Student: A tryptophan sits on one of the target's helices, amid the site this minibinder covers. What surrounds it? The target is a protein called Toxin, and the binder has 63 residues.

Target sequence: MANYKLTNKAVQDLTNIWDYTFDKWSEDQADKYYNLLLDTCRDIANNPKLGKNYEGVRPDLFGLKTNRHIVFYRKLDDSIVEITRILHDRMDLKNRISE

Starting binder: MSPKEREVFDLLMEATGDERLSREVVRRAKAEGMVNFLLKTLLVQAHADNREGAKALAEIIMQ

Backbone model:
Amino acid sequence: MANYKLTNKAVQDLTNIWDYTFDKWSEDQADKYYNLLLDTCRDIANNPKLGKNYEGVRPDLFGLKTNRHIVFYRKLDDSIVEITRILHDRMDLKNRISE
Amino acid sequence: MSPKEREVFDLLMEATGDERLSREVVRRAKAEGMVNFLLKTLLVQAHADNREGAKALAEIIMQ
């Protein structure tokens, strides 16, 4: 069974996304989008090759776009993926990832 | 306490061992409409055996 973990920054990113979507949408739609983000994380854990290489931003960094966000990750070992950031696709990725 | 709120409380107790904090986090999450979000995220961290990440989530809610 594929496994992933969320960094503290990724959890903060998710919290911010939930707050925004909850405020702008119904709770039902916010929950649906959150499920989409979690499904993306699960897909990455099952097949880490799905994302594209973002080494220009940070060594060993990968990212998979879903809707308006990019789920950034790195491989910890053969069985665990670490979700490092979840950032809107219009953000300044170099600046936000170095934070 | 609803069943989801109780599950969140139990997960927080497992991660933090701090009953007062766990109760306060559930109360804050309920007031802000974040119980479902918190439950799902705590389950992810528990599955990964990431106790430190679960503690950090509690701190984020209390900010």

Tutor: That is Trp18. With Val11, Leu14 and Tyr34 it forms a largely hydrophobic surface, bordered by acidic Asp19 and Asp31 and by a strand running from Asn3 to Leu6. The binder lays its third helix across this site, while its fourth meets the target's Asn8, Val11, Gln12 and Thr15. Every structure, and every gain, loss or lack of change, is a computed estimate rather than a measurement.

Student: What happens with leucine in place of the binder's Asn50?

Tutor: It is a predicted loss. Asn50 lies in a loop and only grazes the target's Lys5 and Leu6. The mutant cannot be placed reliably on the target, so the cause is unclear, though a polar residue may suit this loop better.

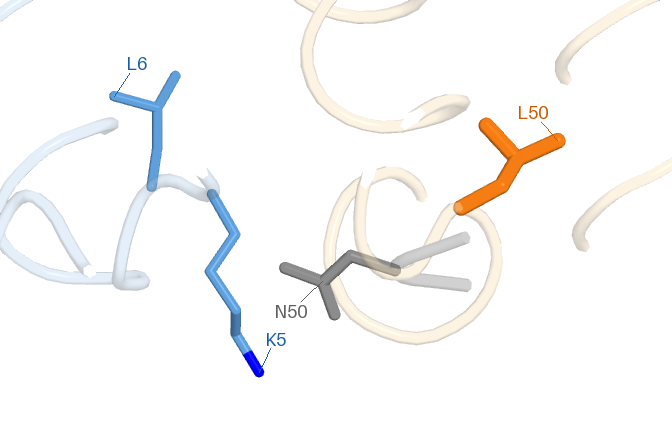
Leucine in place of Asn50, overlaid on the earlier pose near target Lys5 and Leu6, with the old side chain gray, the new one orange and target residues blue. In every panel, a dashed line is a polar contact in that particular model; the text counts only contacts that most of the models share.

Student: And serine in place of Phe37, on the third helix?

Tutor: The mutant is far less likely to bind, by the model. Phe37 rests against the target's Leu14, Thr15, Trp18 and Tyr34, whereas serine yields no dependable pose. A small polar group is probably a poor cover for that hydrophobic patch.

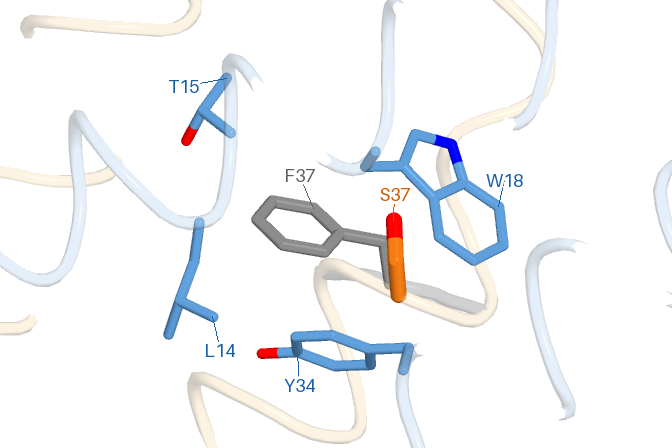
Serine in place of Phe37, overlaid on the earlier pose, with target Leu14, Thr15, Trp18 and Tyr34.

Student: What about arginine in place of Gln45, further along that helix?

Tutor: That is predicted to weaken binding greatly. Glutamine lies against the target's Leu6 and hydrogen-bonds to its backbone. With arginine the binder's position is uncertain; the longer, charged side chain may not fit where the amide meets the strand.

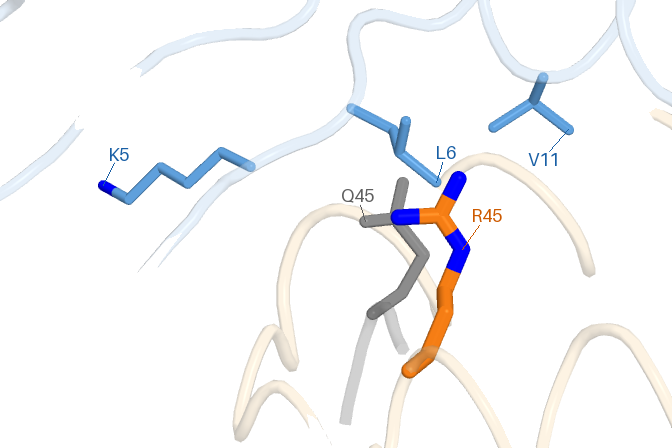
Arginine in place of Gln45, with target Lys5, Leu6 and Val11.

Student: How does arginine in place of Glu32, on the second helix, fare?

Tutor: It brings a large predicted gain. Glutamate only brushes the target's Phe22, but arginine forms a salt bridge with its Asp19, so a positive charge seems to suit this acidic border. Elsewhere, binder Thr41 adds a backbone hydrogen bond to target Tyr34, and binder Lys40 loses its salt bridge to target Asp31. This mutant becomes the parent sequence, on which new replacements are made and judged.

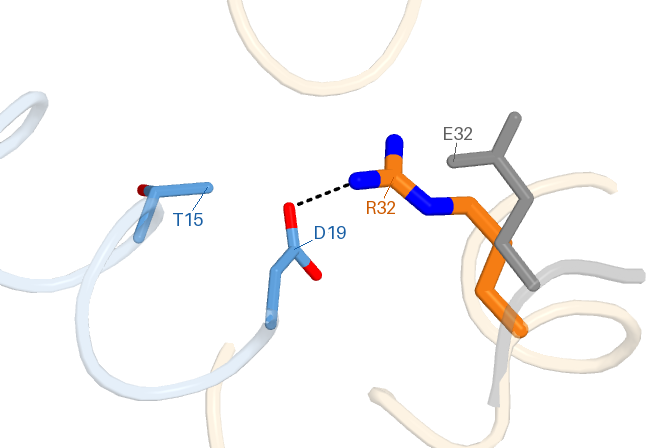
Arginine in place of Glu32, with target Thr15 and Asp19.

Student: What does leucine in place of Phe37 do?

Tutor: The modelled interaction gets much weaker. Leucine keeps the target's Trp18 and Tyr34 and touches Asp31, but no longer reaches Leu14 or Thr15. Tyr34 also loses its packing with binder Lys40 and its backbone hydrogen bond with binder Thr41. Being hydrophobic is apparently not enough here.

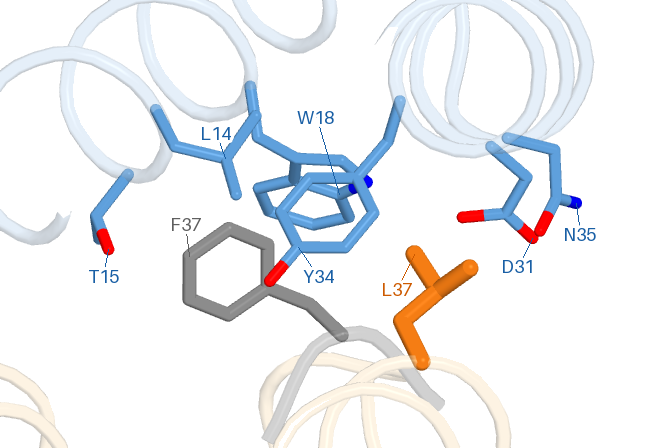
Leucine in place of Phe37, with target Leu14, Thr15, Trp18, Asp31 and Tyr34.

Student: And arginine in place of His47, on the third helix?

Tutor: This is predicted to strengthen binding. Histidine hardly reaches the target's Asn3, while arginine lies against it and makes a backbone hydrogen bond with it. The longer side chain plausibly helps secure this end of the helix to the strand, although binder Thr41 loses contact with target Val11. Arg47 joins the parent sequence.

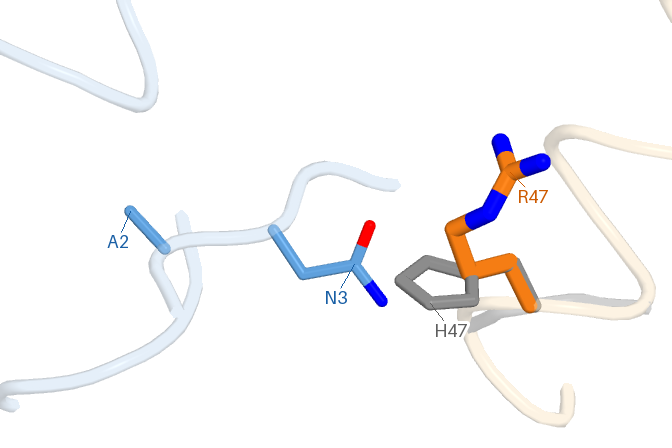
Arginine in place of His47, with target Ala2 and Asn3.

Student: What comes of aspartate in place of Phe37?

Tutor: A large predicted loss. The ring's contacts with the target's Leu14, Thr15, Trp18 and Tyr34 give way to an uncertain pose. Burying a carboxylate is costly, and the target's nearby Asp31 may repel it too.

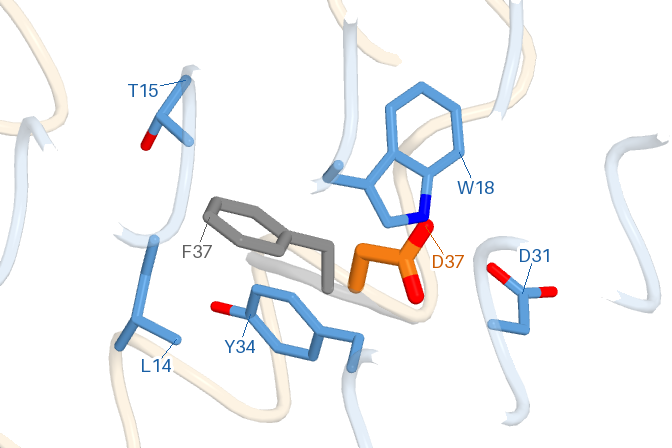
Aspartate in place of Phe37, with target Leu14, Thr15, Trp18, Asp31 and Tyr34.

Student: How about arginine in place of Asn36, next door?

Tutor: By the model, that mutant is less likely to bind. Asparagine hydrogen-bonds to the target's Asp31; arginine instead forms salt bridges with its Glu27 and Asp28. Binder Lys40 regains its bridge to Asp31, while binder Phe37 loses a backbone hydrogen bond to target Tyr34. Salt bridges compete with water, and these may not repay what is given up.

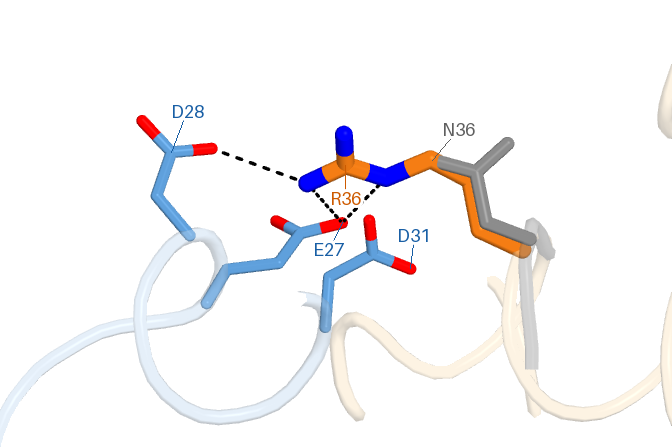
Arginine in place of Asn36, with target Glu27, Asp28 and Asp31.

Student: And valine in place of Phe37?

Tutor: Predicted binding is about the same, and the parent sequence keeps phenylalanine. Valine touches the target's Trp18, Asp31 and Tyr34, giving up Leu14 and Thr15. Binder Lys40 shifts its packing from target Tyr34 to Asn35, and the binder loses hydrogen bonds from Asn36 and the Thr41 backbone. Leucine touches the same residues as valine yet fares far worse in an earlier parent sequence, so the contacts do not explain this tolerance.

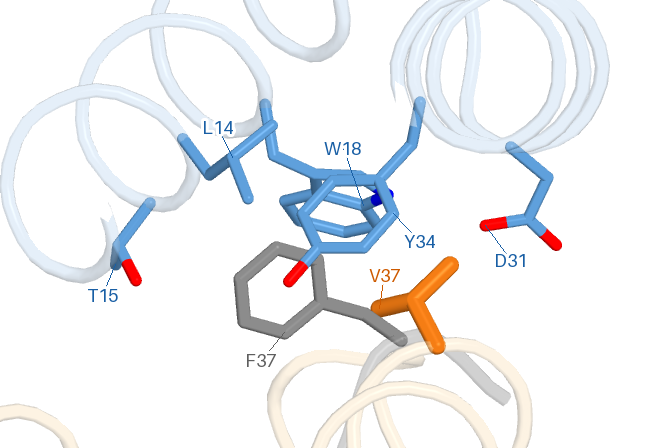
Valine in place of Phe37, with target Leu14, Thr15, Trp18, Asp31 and Tyr34.

Student: What follows from arginine in place of Ala48, late in the third helix?

Tutor: Binding is predicted to weaken sharply. Alanine's methyl group sits against the target's Lys5, and the mutant has no trustworthy placement. Arginine probably crowds the strand while bringing like charges together.

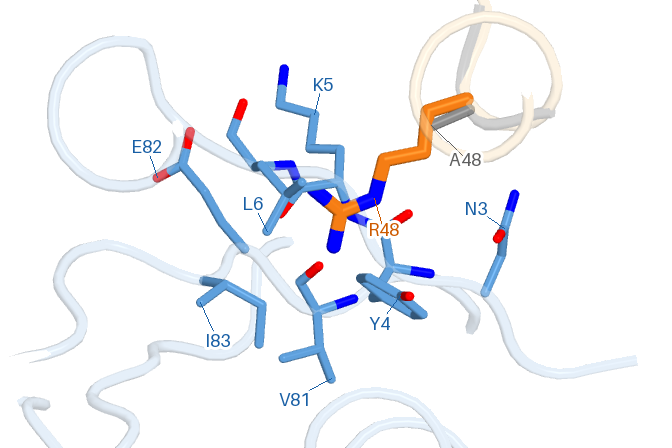
Arginine in place of Ala48, overlaid on the earlier pose, with target Asn3 to Leu6 and Val81 to Ile83.

Student: What about isoleucine in place of Met34, where that helix begins?

Tutor: The model makes this mutant much less likely to bind. Methionine leans on the target's Trp18, but isoleucine meets Val11, with the binder in a different pose. A flexible, unbranched chain may settle against the tryptophan ring in a way that a branched one cannot.

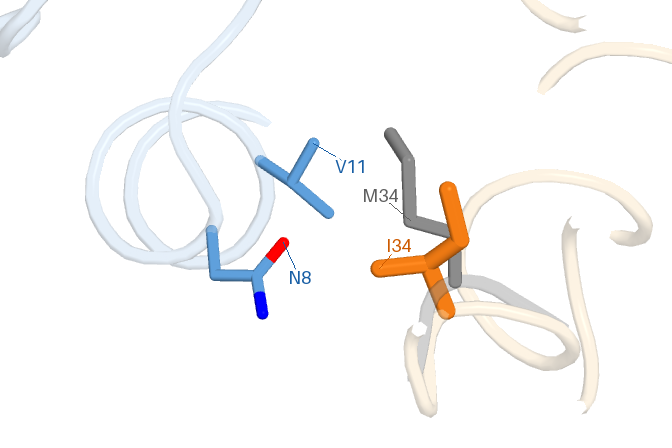
Isoleucine in place of Met34, with the old binder overlaid on the new pose near target Asn8 and Val11.

Student: And isoleucine in place of Gln45?

Tutor: The modelled interaction gets weaker. Isoleucine's side chain cannot hydrogen-bond to the target's Leu6 backbone, a likely reason, and it only skims Val11. Binder Asn50 gains contact with target Lys5, while binder Phe37 loses its backbone hydrogen bond to target Tyr34.

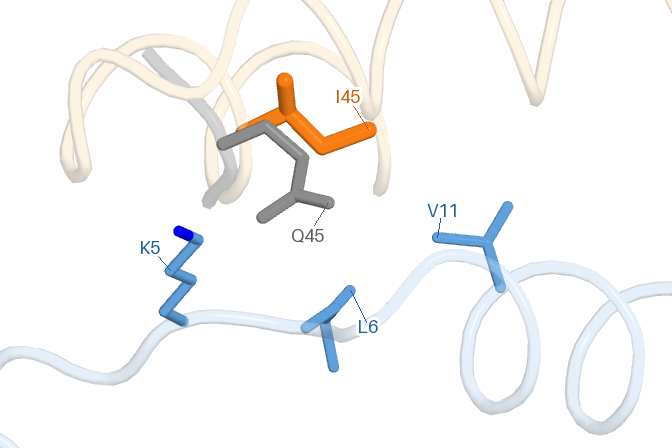
Isoleucine in place of Gln45, with target Lys5, Leu6 and Val11.

Student: How does tyrosine in place of Phe37 turn out?

Tutor: It gives a large predicted loss. Tyrosine retains the contacts with the target's Leu14, Thr15, Trp18 and Tyr34, and adds hydrogen bonds to Thr15's side chain and backbone. Those contacts do not account for the loss. Perhaps stripping water from the hydroxyl costs more than its bonds return.

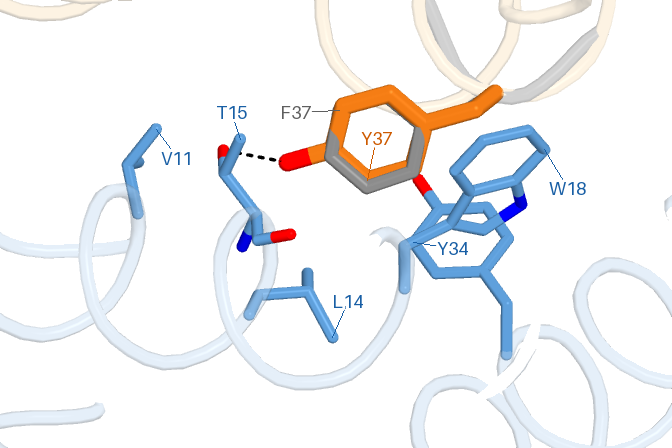
Tyrosine in place of Phe37, with target Val11, Leu14, Thr15, Trp18 and Tyr34.

Student: What happens with glycine in place of Arg32?

Tutor: The modelled interaction becomes far weaker. The salt bridge to the target's Asp19 disappears, leaving only faint contact with its Trp18 and Phe22. Glycine removes the positive charge and may also loosen the binder's second helix.

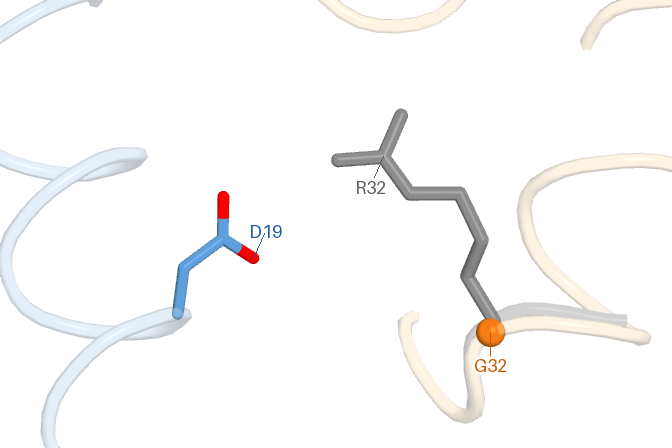
Glycine in place of Arg32, with target Asp19.

Student: And serine in place of Val8, on the binder's first helix?

Tutor: That is a predicted gain, and Ser8 enters the parent sequence. Neither residue makes lasting contact with the target, though binder Thr41 recovers its packing against target Val11. A small shift between the binder's helices is possible, but no direct contact explains the result.

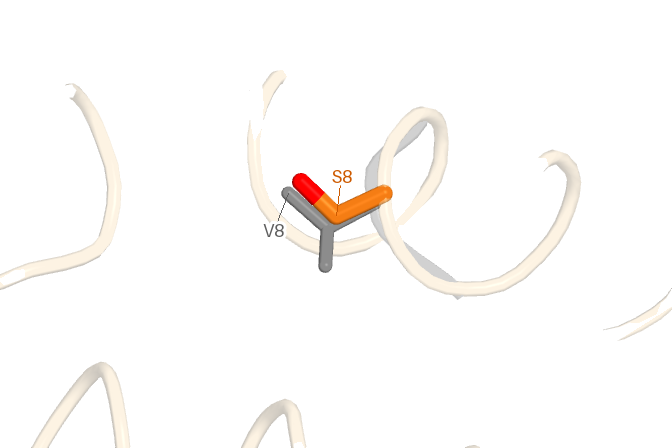
Serine in place of Val8, with no target residue near enough to draw.

Student: What does lysine in place of Arg32 do?

Tutor: Predicted binding is essentially unchanged, so arginine stays. Lysine lacks the salt bridge to the target's Asp19 and, like glycine, only brushes Trp18 and Phe22. Since glutamate and glycine both fare far worse than arginine, positive charge near the acidic border may matter more than that particular bridge.

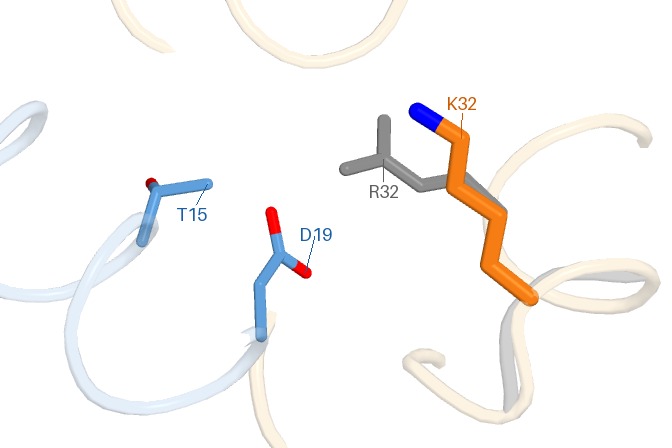
Lysine in place of Arg32, with target Thr15 and Asp19.

Student: How about histidine in place of Ala56, on the fourth helix?

Tutor: The mutant is about as likely to bind, by the model, and alanine is kept. Both residues rest on the target's Asn8, while binder Leu57 loses contact with target Val11 in the mutant. There seems to be room for a larger side chain, without any net benefit.

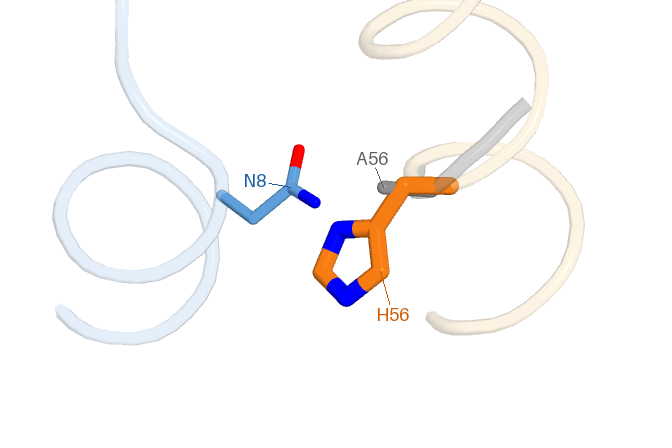
Histidine in place of Ala56, with target Asn8.

Student: And tyrosine in place of Phe37, now that the parent sequence carries Ser8?

Tutor: Again it is predicted to weaken binding greatly. The ring keeps its packing partners and hydrogen-bonds to the target's Thr15. This time its backbone bond to target Tyr34 goes, as does binder Thr41's contact with target Val11. The hydroxyl is common to both tyrosine mutants, which suggests that it fits this patch poorly.

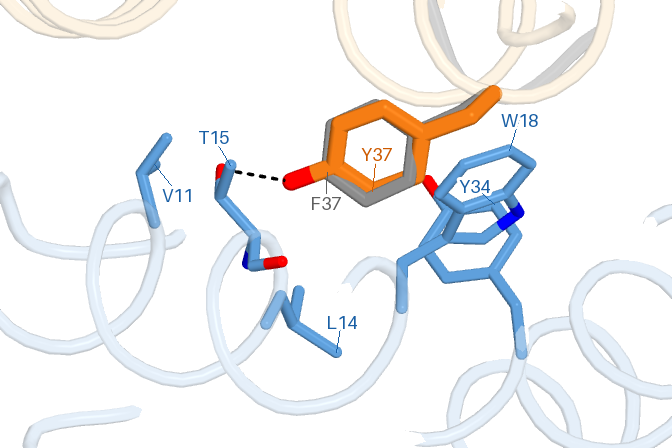
Tyrosine in place of Phe37, beside target Val11, Leu14, Thr15, Trp18 and Tyr34.

Student: What about methionine in place of Gln45?

Tutor: The result is a predicted loss. Methionine touches the target's Leu6 and Val11 but lacks glutamine's hydrogen bond to the strand. Binder Phe37 and Thr41 lose their backbone bonds to target Tyr34, and Thr41 leaves Val11, although binder Lys40 gains packing against target Asn35. Similar length apparently cannot stand in for the amide.

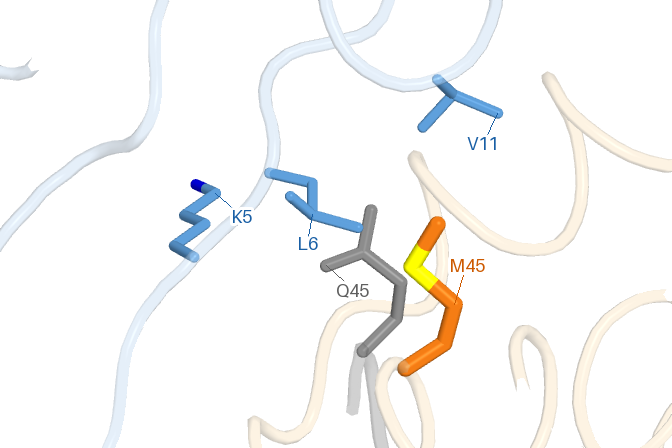
Methionine in place of Gln45, with target Lys5, Leu6 and Val11.

Student: Which design ranks highest overall?

Tutor: The one with serine in place of Val8, arginine in place of Glu32 and arginine in place of His47. By the model it is far more likely to bind than the starting binder, and its interface is predicted with confidence.

Its sequence: MSPKERESFDLLMEATGDERLSREVVRRAKARGMVNFLLKTLLVQARADNREGAKALAEIIMQ

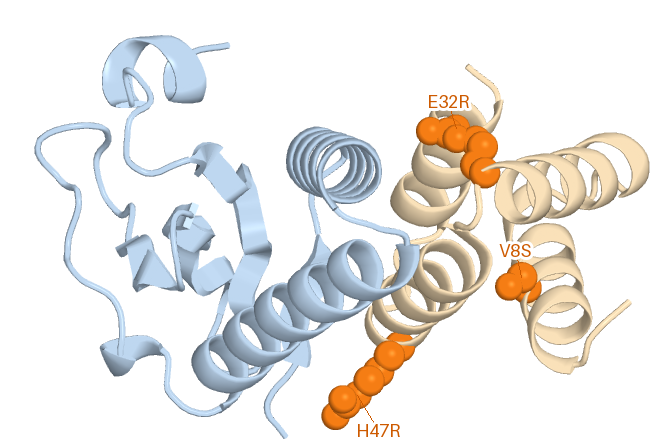
The whole final complex, with the target pale blue, the binder pale orange, and the changed side chains Ser8, Arg32 and Arg47 as orange spheres.

Student: So what does this target want from a binder?

Tutor: The predictions favor a hydrophobic center, with binder Met34 and Phe37 against the target's Trp18. Of the alternatives tried at 37, only valine holds level. Binder Lys40 and Thr41 engage target Tyr34, and binder Val44, Leu57 and Ile60 add packing, though none of these is varied here.

Around that center, they favor well-placed polar groups on the binder: a positive residue at 32 near target Asp19, asparagine at 36 by target Asp31, glutamine at 45 and asparagine at 50 for the target's Leu6 backbone, and arginine at 47 against target Asn3. Small alanine suits position 48, and serine at 8 seems to help indirectly.

They disfavor leucine, a hydroxyl or a negative charge at 37, isoleucine at 34, glutamate or glycine at 32, arginine at 36, 45 or 48, and hydrophobic replacements at 45 or 50. Extra hydrogen bonds or salt bridges do not by themselves bring a predicted gain.